Client: The target is PTS ascorbate transporter subunit IIB from Agrococcus: MRIVTVCGAGVGTSAILATTVRRALARLDVEAEVAASSTDDVARDAADAQLVLTTPEWFTRVRAEAGTAHVAVVDRIMDLEAVTSVLEREL

The starting antibody Fv is: VH: EVQLVESGAEVVKPGASVKMSCKASGYTFTSFYMHWIKQTPGQGLEWIGAIYPRSGRTSYTQKFKVKATLTSDKSSSTAYMQLSSLTSEDSAVYFCARDPEYGSEQTIYWGQGTSVTVSS VL: DIVMTQSPASLTVSLGQRATISCRASKSIRYGNVNEIHWYQQRPGQPPKLLIYLSKYLASGVPARFNGSGSGTDFTLNIHPVEEEDAATYYCQHIYNTPYTFGSGTKLEIK

Predicted starting complex, target first:
């Protein structure tokens, strides 16, 4: 299973979200590869992903470019509880 | 600053064609869909279609597929819409609108509209 | 095509009160945990302006007295407290799939 995070034009904020996702996956006892990407690279980086996590402000762009991956939104990239809840519902 | 500047008002006869323009500035023209919307008095807003300038890919509402042709010119950062075989039903204000840039500003940028009057 | 049914067609609200505008989609416009509907304000002689994106998120510069809610097929725009500058026509639009159709509009008047 491969999860991609996208929440910026660069990879900085996407990497912060990726860290939160890895912590949430550990809480859920779920094995997945997590990779940070950007709005410019999401078409490439999510080509083999099952899930792309993004934020509301990037959702429409990311959904258009994520290919067959399911796209879901988290409101706050450092909120472990909220990210865990999204993963439980959208995985 | 993002700006969309549309061409001026048109008064035309039935059966003619018009081609209006939407010149974009303040952003990377090829990175965003450009949408076109028709507004008639009392009828509200109708989505005509969109073009992605990088690829030239278009999508249209079915009723506009024959009526409207969307093109763009990357070198001048300008989107175009041509309306053919005009009738009084085509009298409207036509807007171009750019997809939101999702980052520091969460908004849609609109042109000021091109008024088309089809007069017999 | 997804039809957006908007109500009421017009309403008059006293300054400081609540305005409630409804929009119903002919089929679900929910994708995962996101509802793909936008709300616009249009003042006379101006282009539309984005107010709310994806059902509930405020666009840039939009005051918190605007609130969007709903899920699936039923959506609401609330304005509270209503101010003089809110006299305008309001539109919903889905962006679930093409064509991205609009509701018929709601004219808000302040008395």
């Amino acid at each position: 299973m491969r999860i991609v995070t996208v929440c910026g034009a660069g990879v900085g904020t996407s990497a912060i979200l990726a860290t939160t996702v890895r912590r949430a996956l550990a809480r859920l006892d779920v094995e997945a590869e997590v990779a940070a990407s950007s709005t410019d690279d999401v078409a490439r980086d999510a080509a083999d992903a099952q899930l792309v996590l993004t934020t509301p402000e990037w959702f429409t762009r990311v959904r258009a470019e994520a290919g067959t991956a399911h796209v879901a939104v988290v409101d706050r990239i450092m909120d472990l509880e909220a990210v865990t809840s999204v993963l439980e519902r959208e995985l | 600053e993002v700006q969309l500047v549309e061409s001026g008002a048109e008064v035309v006869k039935p059966g003619a064609s018009v081609k209006m323009s939407c010149k974009a500035s303040g952003y990377t023209f090829t990175s965003f869909y450009m949408h076109w919307i028709k507004q008639t008095p009392g009828q509200g807003l109708e989505w005509i279609g969109a073009i992605y300038p990088r690829s030239g890919r278009t999508s249209y509402t079915q009723k506009f597929k024959v009526k409207a042709t969307l093109t763009s010119d990357k070198s001048s950062s300008t989107a175009y819409m041509q309306l053919s075989s005009l009738t009084s039903e085509d009298s409207a204000v036509y807007f171009c609108a750019r997809d939101p840039e999702y980052g520091s500003e969460q908004t849609i940028y609109w042109g000021q509209g091109t008024s088309v009057t089809v007069s017999s | 095509d997804i039809v957006m049914t908007q109500s009421p067609a017009s309403l008059t609200v006293s300054l400081g009160q609540r305005a409630t505008i409804s929009c119903r989609a002919s089929k679900s416009i929910r994708y995962g945990n996101v509802n793909e509907i936008h709300w616009y304000q249009q003042r006379p002689g101006q282009p539309p302006k984005l107010l709310i994106y994806l059902s509930k998120y405020l666009a840039s510069g939009v005051p918190a007295r605007f609130n969007g809610s709903g899920s699936g097929t039923d959506f609401t725009l609330n304005i509270h407290p209503v101010e003089e500058e809110d006299a305008a026509t309001y539109y919903c639009q889905h962006i679930y799939n093409t064509p991205y159709t609009f509701g018929s509009g709601t004219k808000l008047e302040i008395k």

Consultant: All structures and binding changes here are computational predictions rather than observations.

Client: Numbering each chain sequentially, the first candidate is heavy-chain Y52N/S104I with light-chain G32S. Neither heavy-chain residue has a steady contact, and G32, in CDR-L1, grazes target H70 and E90. What happens?

Consultant: The modelled interface improves, making this the current lead. S32 hydrogen-bonds to target H70 and the V71 backbone, while heavy-chain N52 and I104 make no lasting contact. Heavy-chain G103 gains a backbone-to-backbone hydrogen bond with target E57, and light-chain N33 loses contact with target E90. A small hydroxyl plausibly suits this strand, though the mutations' contributions cannot be separated.

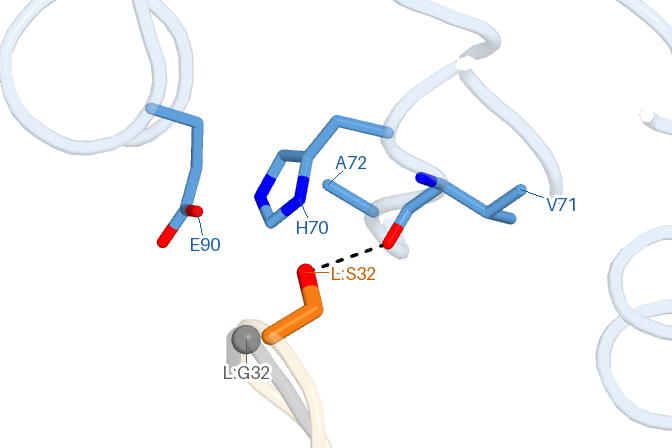
Light-chain G32S near target H70, V71, A72 and E90, with the old residue gray, the new one orange and the target blue. These views use one predicted model apiece and draw its polar contacts as dashes; only those that persist from model to model count as bonds in the text.

Client: What about light-chain Y31T/V34L? Y31 lies against target F59, R63 and V71 and hydrogen-bonds to the V71 backbone; V34 meets target F59 and V73.

Consultant: The modelled interface deteriorates sharply, and the antibody cannot be placed reliably. Threonine probably lacks tyrosine's reach, and leucine may crowd the space valine fills.

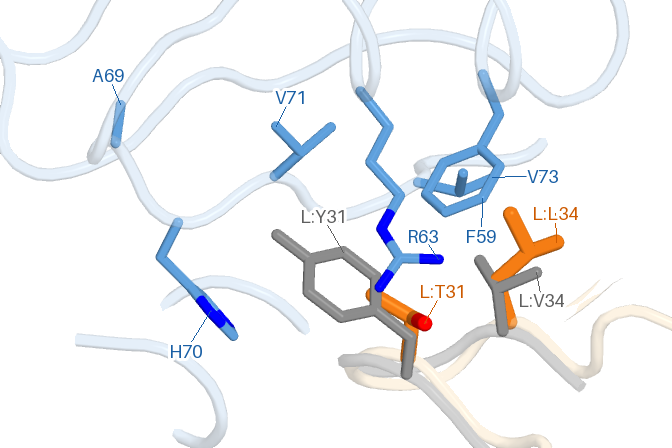
Light-chain Y31T/V34L overlaid on the lead's pose, near target F59, R63, V71 and V73.

Client: Next is light-chain N33L/Y57I/Y96W. N33 contacts target A72 and V73, hydrogen-bonding to the V73 backbone. Y57, in CDR-L2, rests on target P56 and D75, hydrogen-bonding to D75. Y96, in CDR-L3, brushes target R63.

Consultant: A large deterioration of the modelled interface follows, with no dependable pose. Leucine and isoleucine side chains cannot form hydrogen bonds, a likely cost at both sites. Tryptophan's part is unclear.

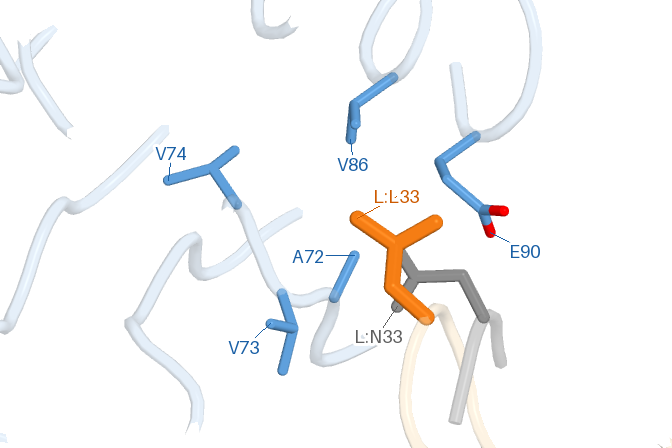
Light-chain N33L superimposed on the lead's pose, beside target A72, V73 and E90.

Client: And light-chain S32Q/Y53K? S32 bonds to target H70 and V71, while framework residue Y53 sits against target P56 and E57.

Consultant: The modelled interface deteriorates badly, leaving the binding mode uncertain. Glutamine may be too long for serine's bonds. Lysine could in principle pair with target E57, but it gives up a flat ring against P56.

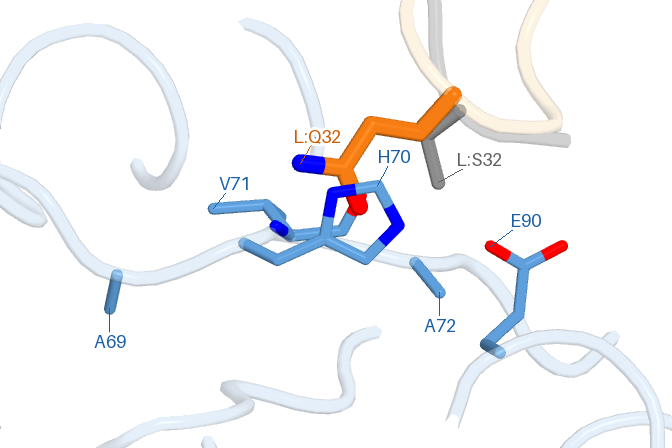
Light-chain S32Q placed on the lead's pose, with target H70, V71 and E90.

Client: How does heavy-chain G103V with light-chain Y31A fare? G103, in CDR-H3, has the backbone bond to target E57, and Y31 spans target F59, R63 and V71.

Consultant: Here the modelled interface deteriorates steeply, and no trustworthy arrangement emerges. Alanine removes both ring and hydroxyl, while branched valine may restrict a loop shape that glycine allows.

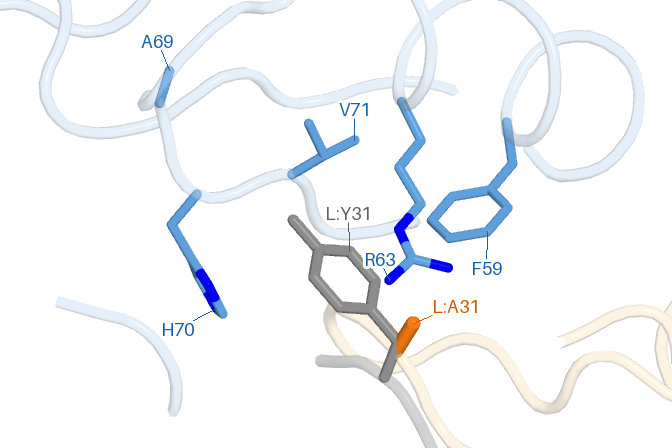
Light-chain Y31A laid onto the lead's pose, near target F59, R63 and V71.

Client: Take heavy-chain Y102P with light-chain I95T. Y102, in CDR-H3, contacts target E57 and T60; I95, in CDR-L3, only skims T60.

Consultant: The modelled interface improves, and this becomes the current lead. P102 keeps the contact with target E57, and T95 lightly touches target T60 and R63. Heavy-chain G103 loses its backbone bond, but CDR-H1 joins in: heavy-chain S31 hydrogen-bonds to target D40 and, through backbone, to R61, while heavy-chain Y33 bonds to target E65. A compact, rigid proline may let the heavy chain settle differently, although T95 could also contribute.

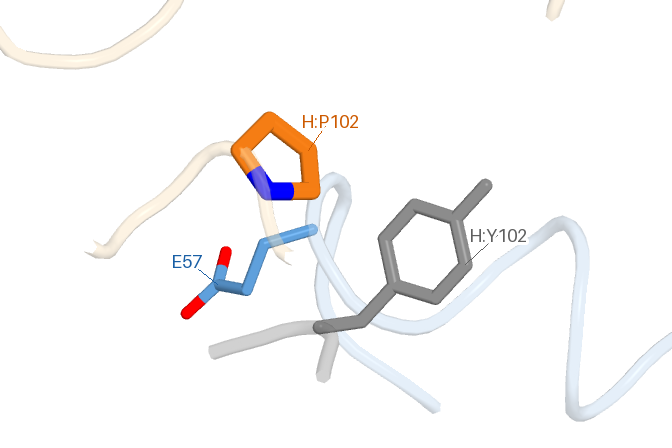
Heavy-chain Y102P beside target E57, with the old binder laid onto the new pose.

Client: What of heavy-chain S31Y with light-chain Y57T? S31 has those bonds to target D40 and R61, and Y57 covers target P56 and bonds to D75.

Consultant: The modelled interface deteriorates greatly, without a credible pose. Both replacements keep a hydroxyl, but probably misplace it: tyrosine extends much farther than serine, and threonine falls well short of tyrosine.

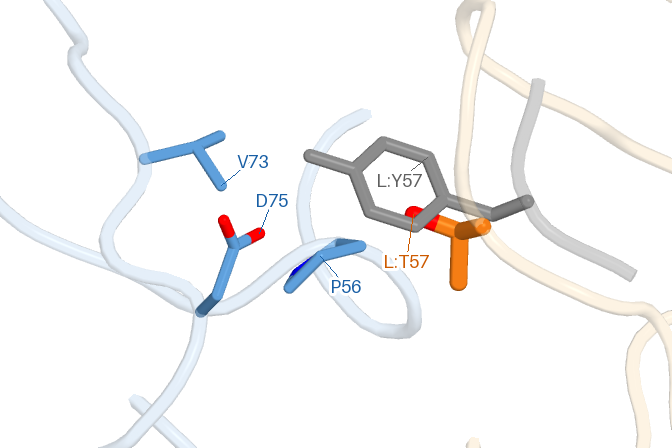
Light-chain Y57T near target P56, V73 and D75.

Client: Suppose heavy-chain Y33R joins light-chain Y57F. The original tyrosines hydrogen-bond to target E65 and D75, respectively.

Consultant: Again the modelled interface deteriorates sharply, though a pose is still predicted. R33 merely grazes target T60 and A64, forming no salt bridge with E65. F57 still lies against target P56 and D75 but lacks the hydrogen bond. In the heavy chain, P102 gains contact with target W58 and Q106 with target E57, while E101 leaves W58 and R54 moves away from the like-charged target R61. The two lost hydrogen bonds likely outweigh any gains.

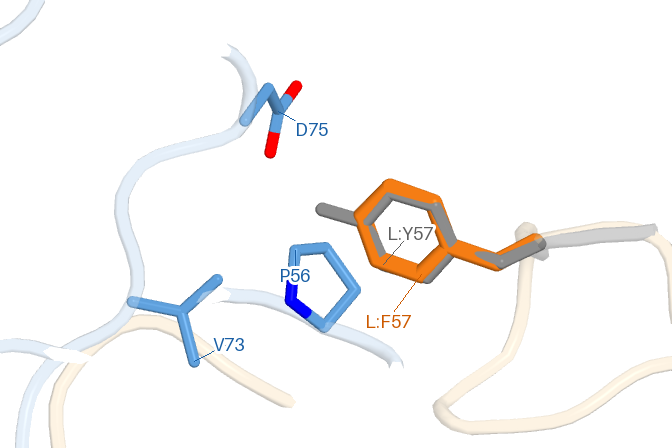
Light-chain Y57F with target P56, V73 and D75.

Client: How about heavy-chain E101Q with light-chain L54Y? E101, in CDR-H3, leans on target W58, and L54, in CDR-L2, on target P56 and F59.

Consultant: The deterioration in the modelled interface is severe, and the docking becomes unreliable. Tyrosine may be too bulky for leucine's hydrophobic niche. Glutamine keeps glutamate's shape without its charge, and the contacts do not show whether that matters.

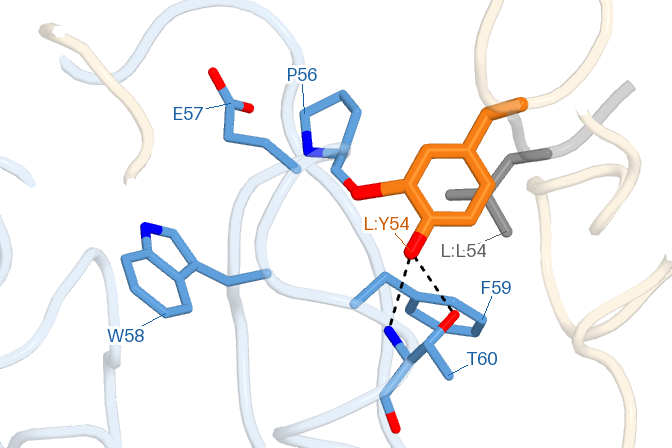
Light-chain L54Y beside target P56, E57 and F59.

Client: Now consider heavy-chain G103L with light-chain L54G. In the current lead, G103 just brushes target E57, while L54 meets target P56 and F59.

Consultant: The modelled interface deteriorates markedly, with no settled placement. Glycine would leave a gap at position 54, which may need a medium-sized side chain. Leucine at 103 could crowd the target or distort the loop.

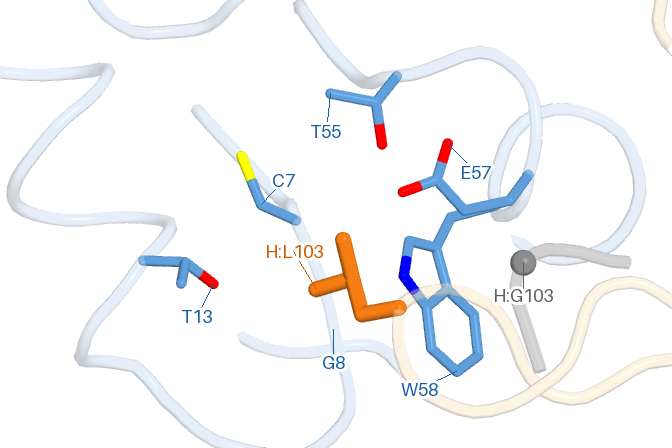
Heavy-chain G103L overlaid on the lead's pose, near target T55, E57 and W58.

Client: And heavy-chain G103L paired instead with light-chain Y57I, replacing the glycine near target E57 and the tyrosine bonded to target D75?

Consultant: This modelled interface also deteriorates heavily and yields no convincing pose. Isoleucine offers neither ring nor hydroxyl. Both mutations have appeared only alongside others, so either could be responsible.

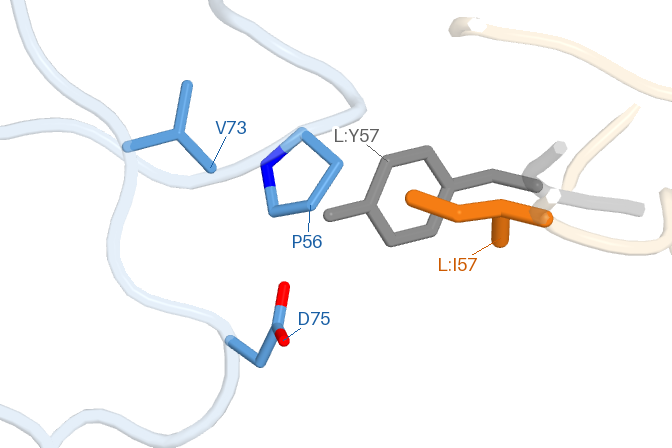
Light-chain Y57I next to target P56, V73 and D75.

Client: Another candidate combines heavy-chain S31Q with light-chain S32N/V34Y. S31 bonds to target D40 and R61; S32 now bonds to target H70, E90 and the V71 backbone; V34 contacts target F59 and V73.

Consultant: It brings a major deterioration of the modelled interface, whose geometry becomes uncertain. Amides can hydrogen-bond, but probably not within serine's short reach, and tyrosine may overfill valine's site.

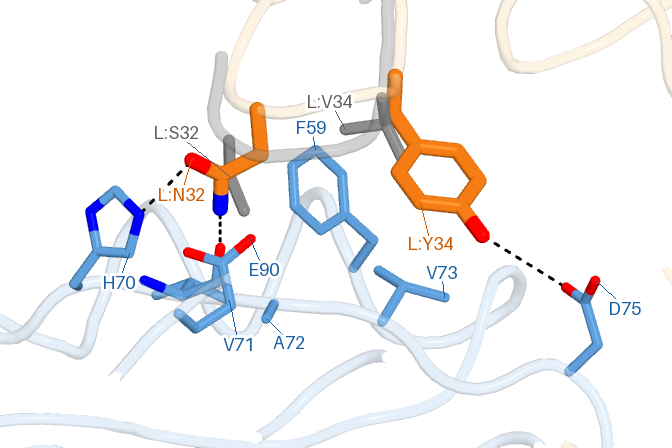
Light-chain S32N/V34Y among target F59, H70, V71, V73 and E90.

Client: What happens with heavy-chain S31H and light-chain S32H/L54Y? These replace the serines bonded to target D40 and H70, and the leucine against target P56 and F59.

Consultant: The modelled interface deteriorates drastically, and no reliable complex is predicted. Each mutation puts a ring where a smaller side chain sits, so crowding is a reasonable guess.

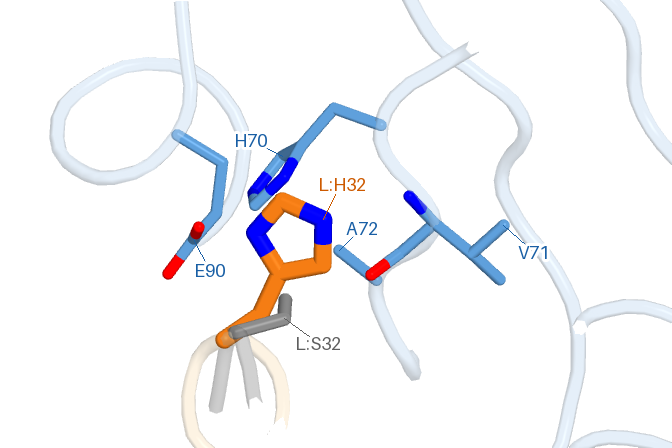
Light-chain S32H superimposed on the lead's pose, beside target H70, V71 and E90.

Client: And light-chain Y31P/Y57F? Y31 rests on target F59 and R63 and bonds to the V71 backbone; Y57 bonds to target D75.

Consultant: The modelled interface deteriorates by a wide margin, with the pose left in doubt. F57 accompanies a predicted pose in an earlier candidate, which casts suspicion on proline: it removes the aromatic ring and may bend CDR-L1. The other mutations differ too, so that remains tentative.

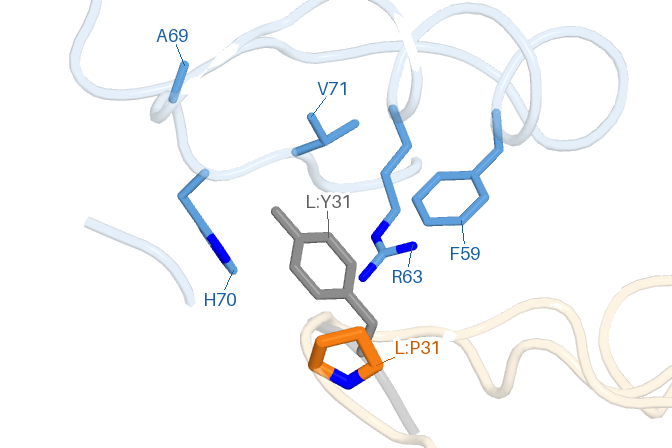
Light-chain Y31P near target F59, R63 and V71.

Client: Consider heavy-chain G103T with light-chain Y31F/S32G. G103 skims target E57, while Y31 and S32 both bond to the target V71 backbone, S32 also reaching H70 and E90.

Consultant: A steep deterioration of the modelled interface results, with no clear docking. Two neighbouring hydroxyls disappear, probably loosening the hold on the target strand. The starting design has a pose with G32, so that reversion alone seems an incomplete explanation; T103 may also strain its loop.

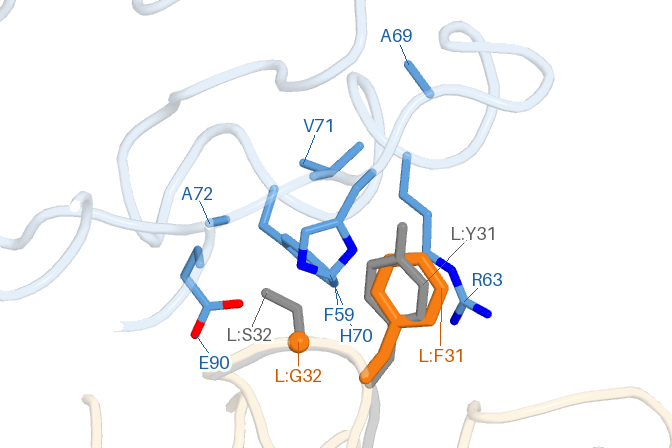
Light-chain Y31F/S32G with target F59, R63, H70, V71 and E90.

Client: What about light-chain Y31F/V34P/Y53H? Y31 and V34 share target F59 and meet V71 and V73, respectively; Y53 lies against target P56 and E57.

Consultant: The modelled interface deteriorates strongly, and the antibody finds no dependable position. Phenylalanine lacks the bonding hydroxyl, proline may reshape CDR-L1, and histidine offers a smaller, more polar ring. This candidate cannot show whether the hydroxyl alone is essential.

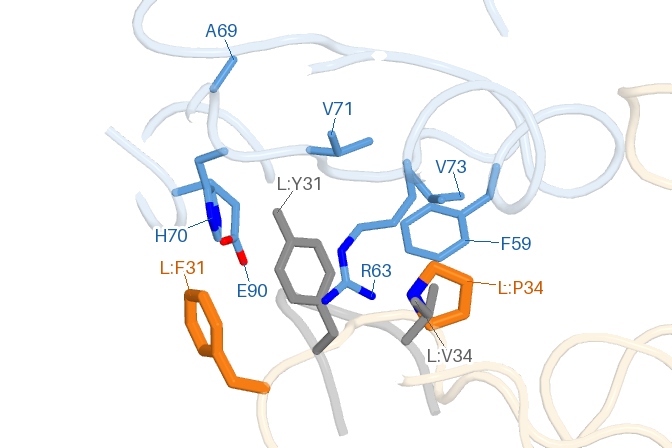
Light-chain Y31F/V34P laid onto the lead's pose, near target F59, R63, V71 and V73.

Client: Then light-chain Y31K/S32M/Y53L? Y31 and S32 hold the target strand around V71, and Y53 contacts target P56 and E57.

Consultant: The modelled interface deteriorates considerably, leaving no believable pose. Lysine would bring positive charge near target R63, methionine cannot replace serine's bonds, and leucine lacks tyrosine's flat face. Any of these might contribute.

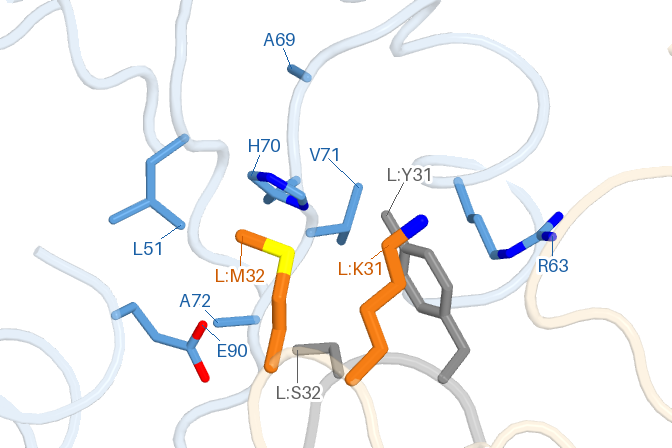
Light-chain Y31K/S32M beside target R63, H70, V71 and E90.

Client: How does heavy-chain N52P with light-chain I37L do? N52, in CDR-H2, grazes target E65, and I37, in CDR-L1, has no steady target contact.

Consultant: The modelled interface improves, giving a new current lead. Neither P52 nor L37 touches the target consistently, so the contacts do not explain the gain. An indirect effect on loop shape is possible.

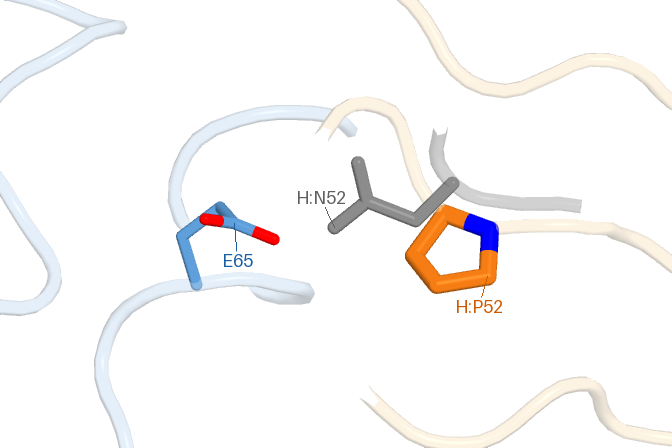
Heavy-chain N52P near target E65.

Client: Which design is best overall?

Consultant: That lead, whose modelled interface is confidently predicted and greatly improved over the start. It carries heavy-chain Y52P/Y102P/S104I and light-chain G32S/I37L/I95T.

Its sequence is: VH: EVQLVESGAEVVKPGASVKMSCKASGYTFTSFYMHWIKQTPGQGLEWIGAIPPRSGRTSYTQKFKVKATLTSDKSSSTAYMQLSSLTSEDSAVYFCARDPEPGIEQTIYWGQGTSVTVSS VL: DIVMTQSPASLTVSLGQRATISCRASKSIRYSNVNELHWYQQRPGQPPKLLIYLSKYLASGVPARFNGSGSGTDFTLNIHPVEEEDAATYYCQHTYNTPYTFGSGTKLEIK

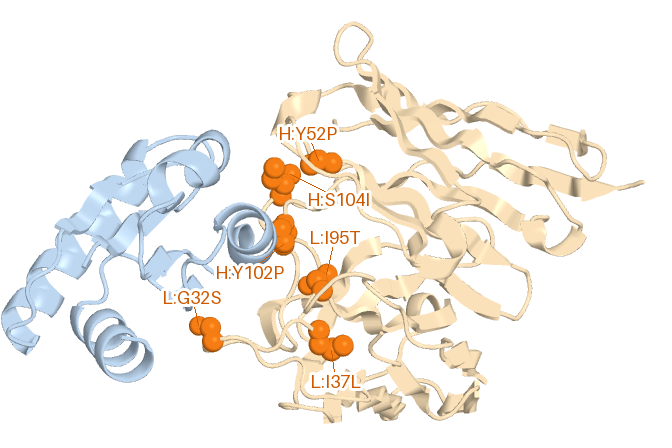
The final complex, with the target pale blue, the binder pale orange and side chains that differ from the start as orange spheres.

Client: So what does this target want from a binder?

Consultant: The predictions favor a light chain that combines hydrophobic cover of target F59 with hydrogen bonds along the H70–V73 strand. That means tyrosine at light-chain 31, a small hydroxyl at 32 and asparagine at 33 for the strand, with modest aliphatic side chains at 34 and 54 against F59. Light-chain tyrosines 53 and 57 cover target P56, the latter bonding to D75. Light-chain E36 forms a salt bridge with target R63, which light-chain Y96 also engages through a backbone hydrogen bond.

On the heavy chain, they favor S31 and R54 for a hydrogen bond and a salt bridge with target D40, Y33 for target A64 and E65, E101 against target W58, and compact P102 and G103 near target E57.

The modelled results argue against enlarging the contacting serines or heavy-chain G103, removing the interface tyrosines' rings or bonding hydroxyls, and resizing light-chain V34 or L54. Every candidate combines mutations, so these preferences are inferences. The predicted gains come from changing peripheral or loosely engaged positions and heavy-chain 102, while keeping the light chain's central contacts.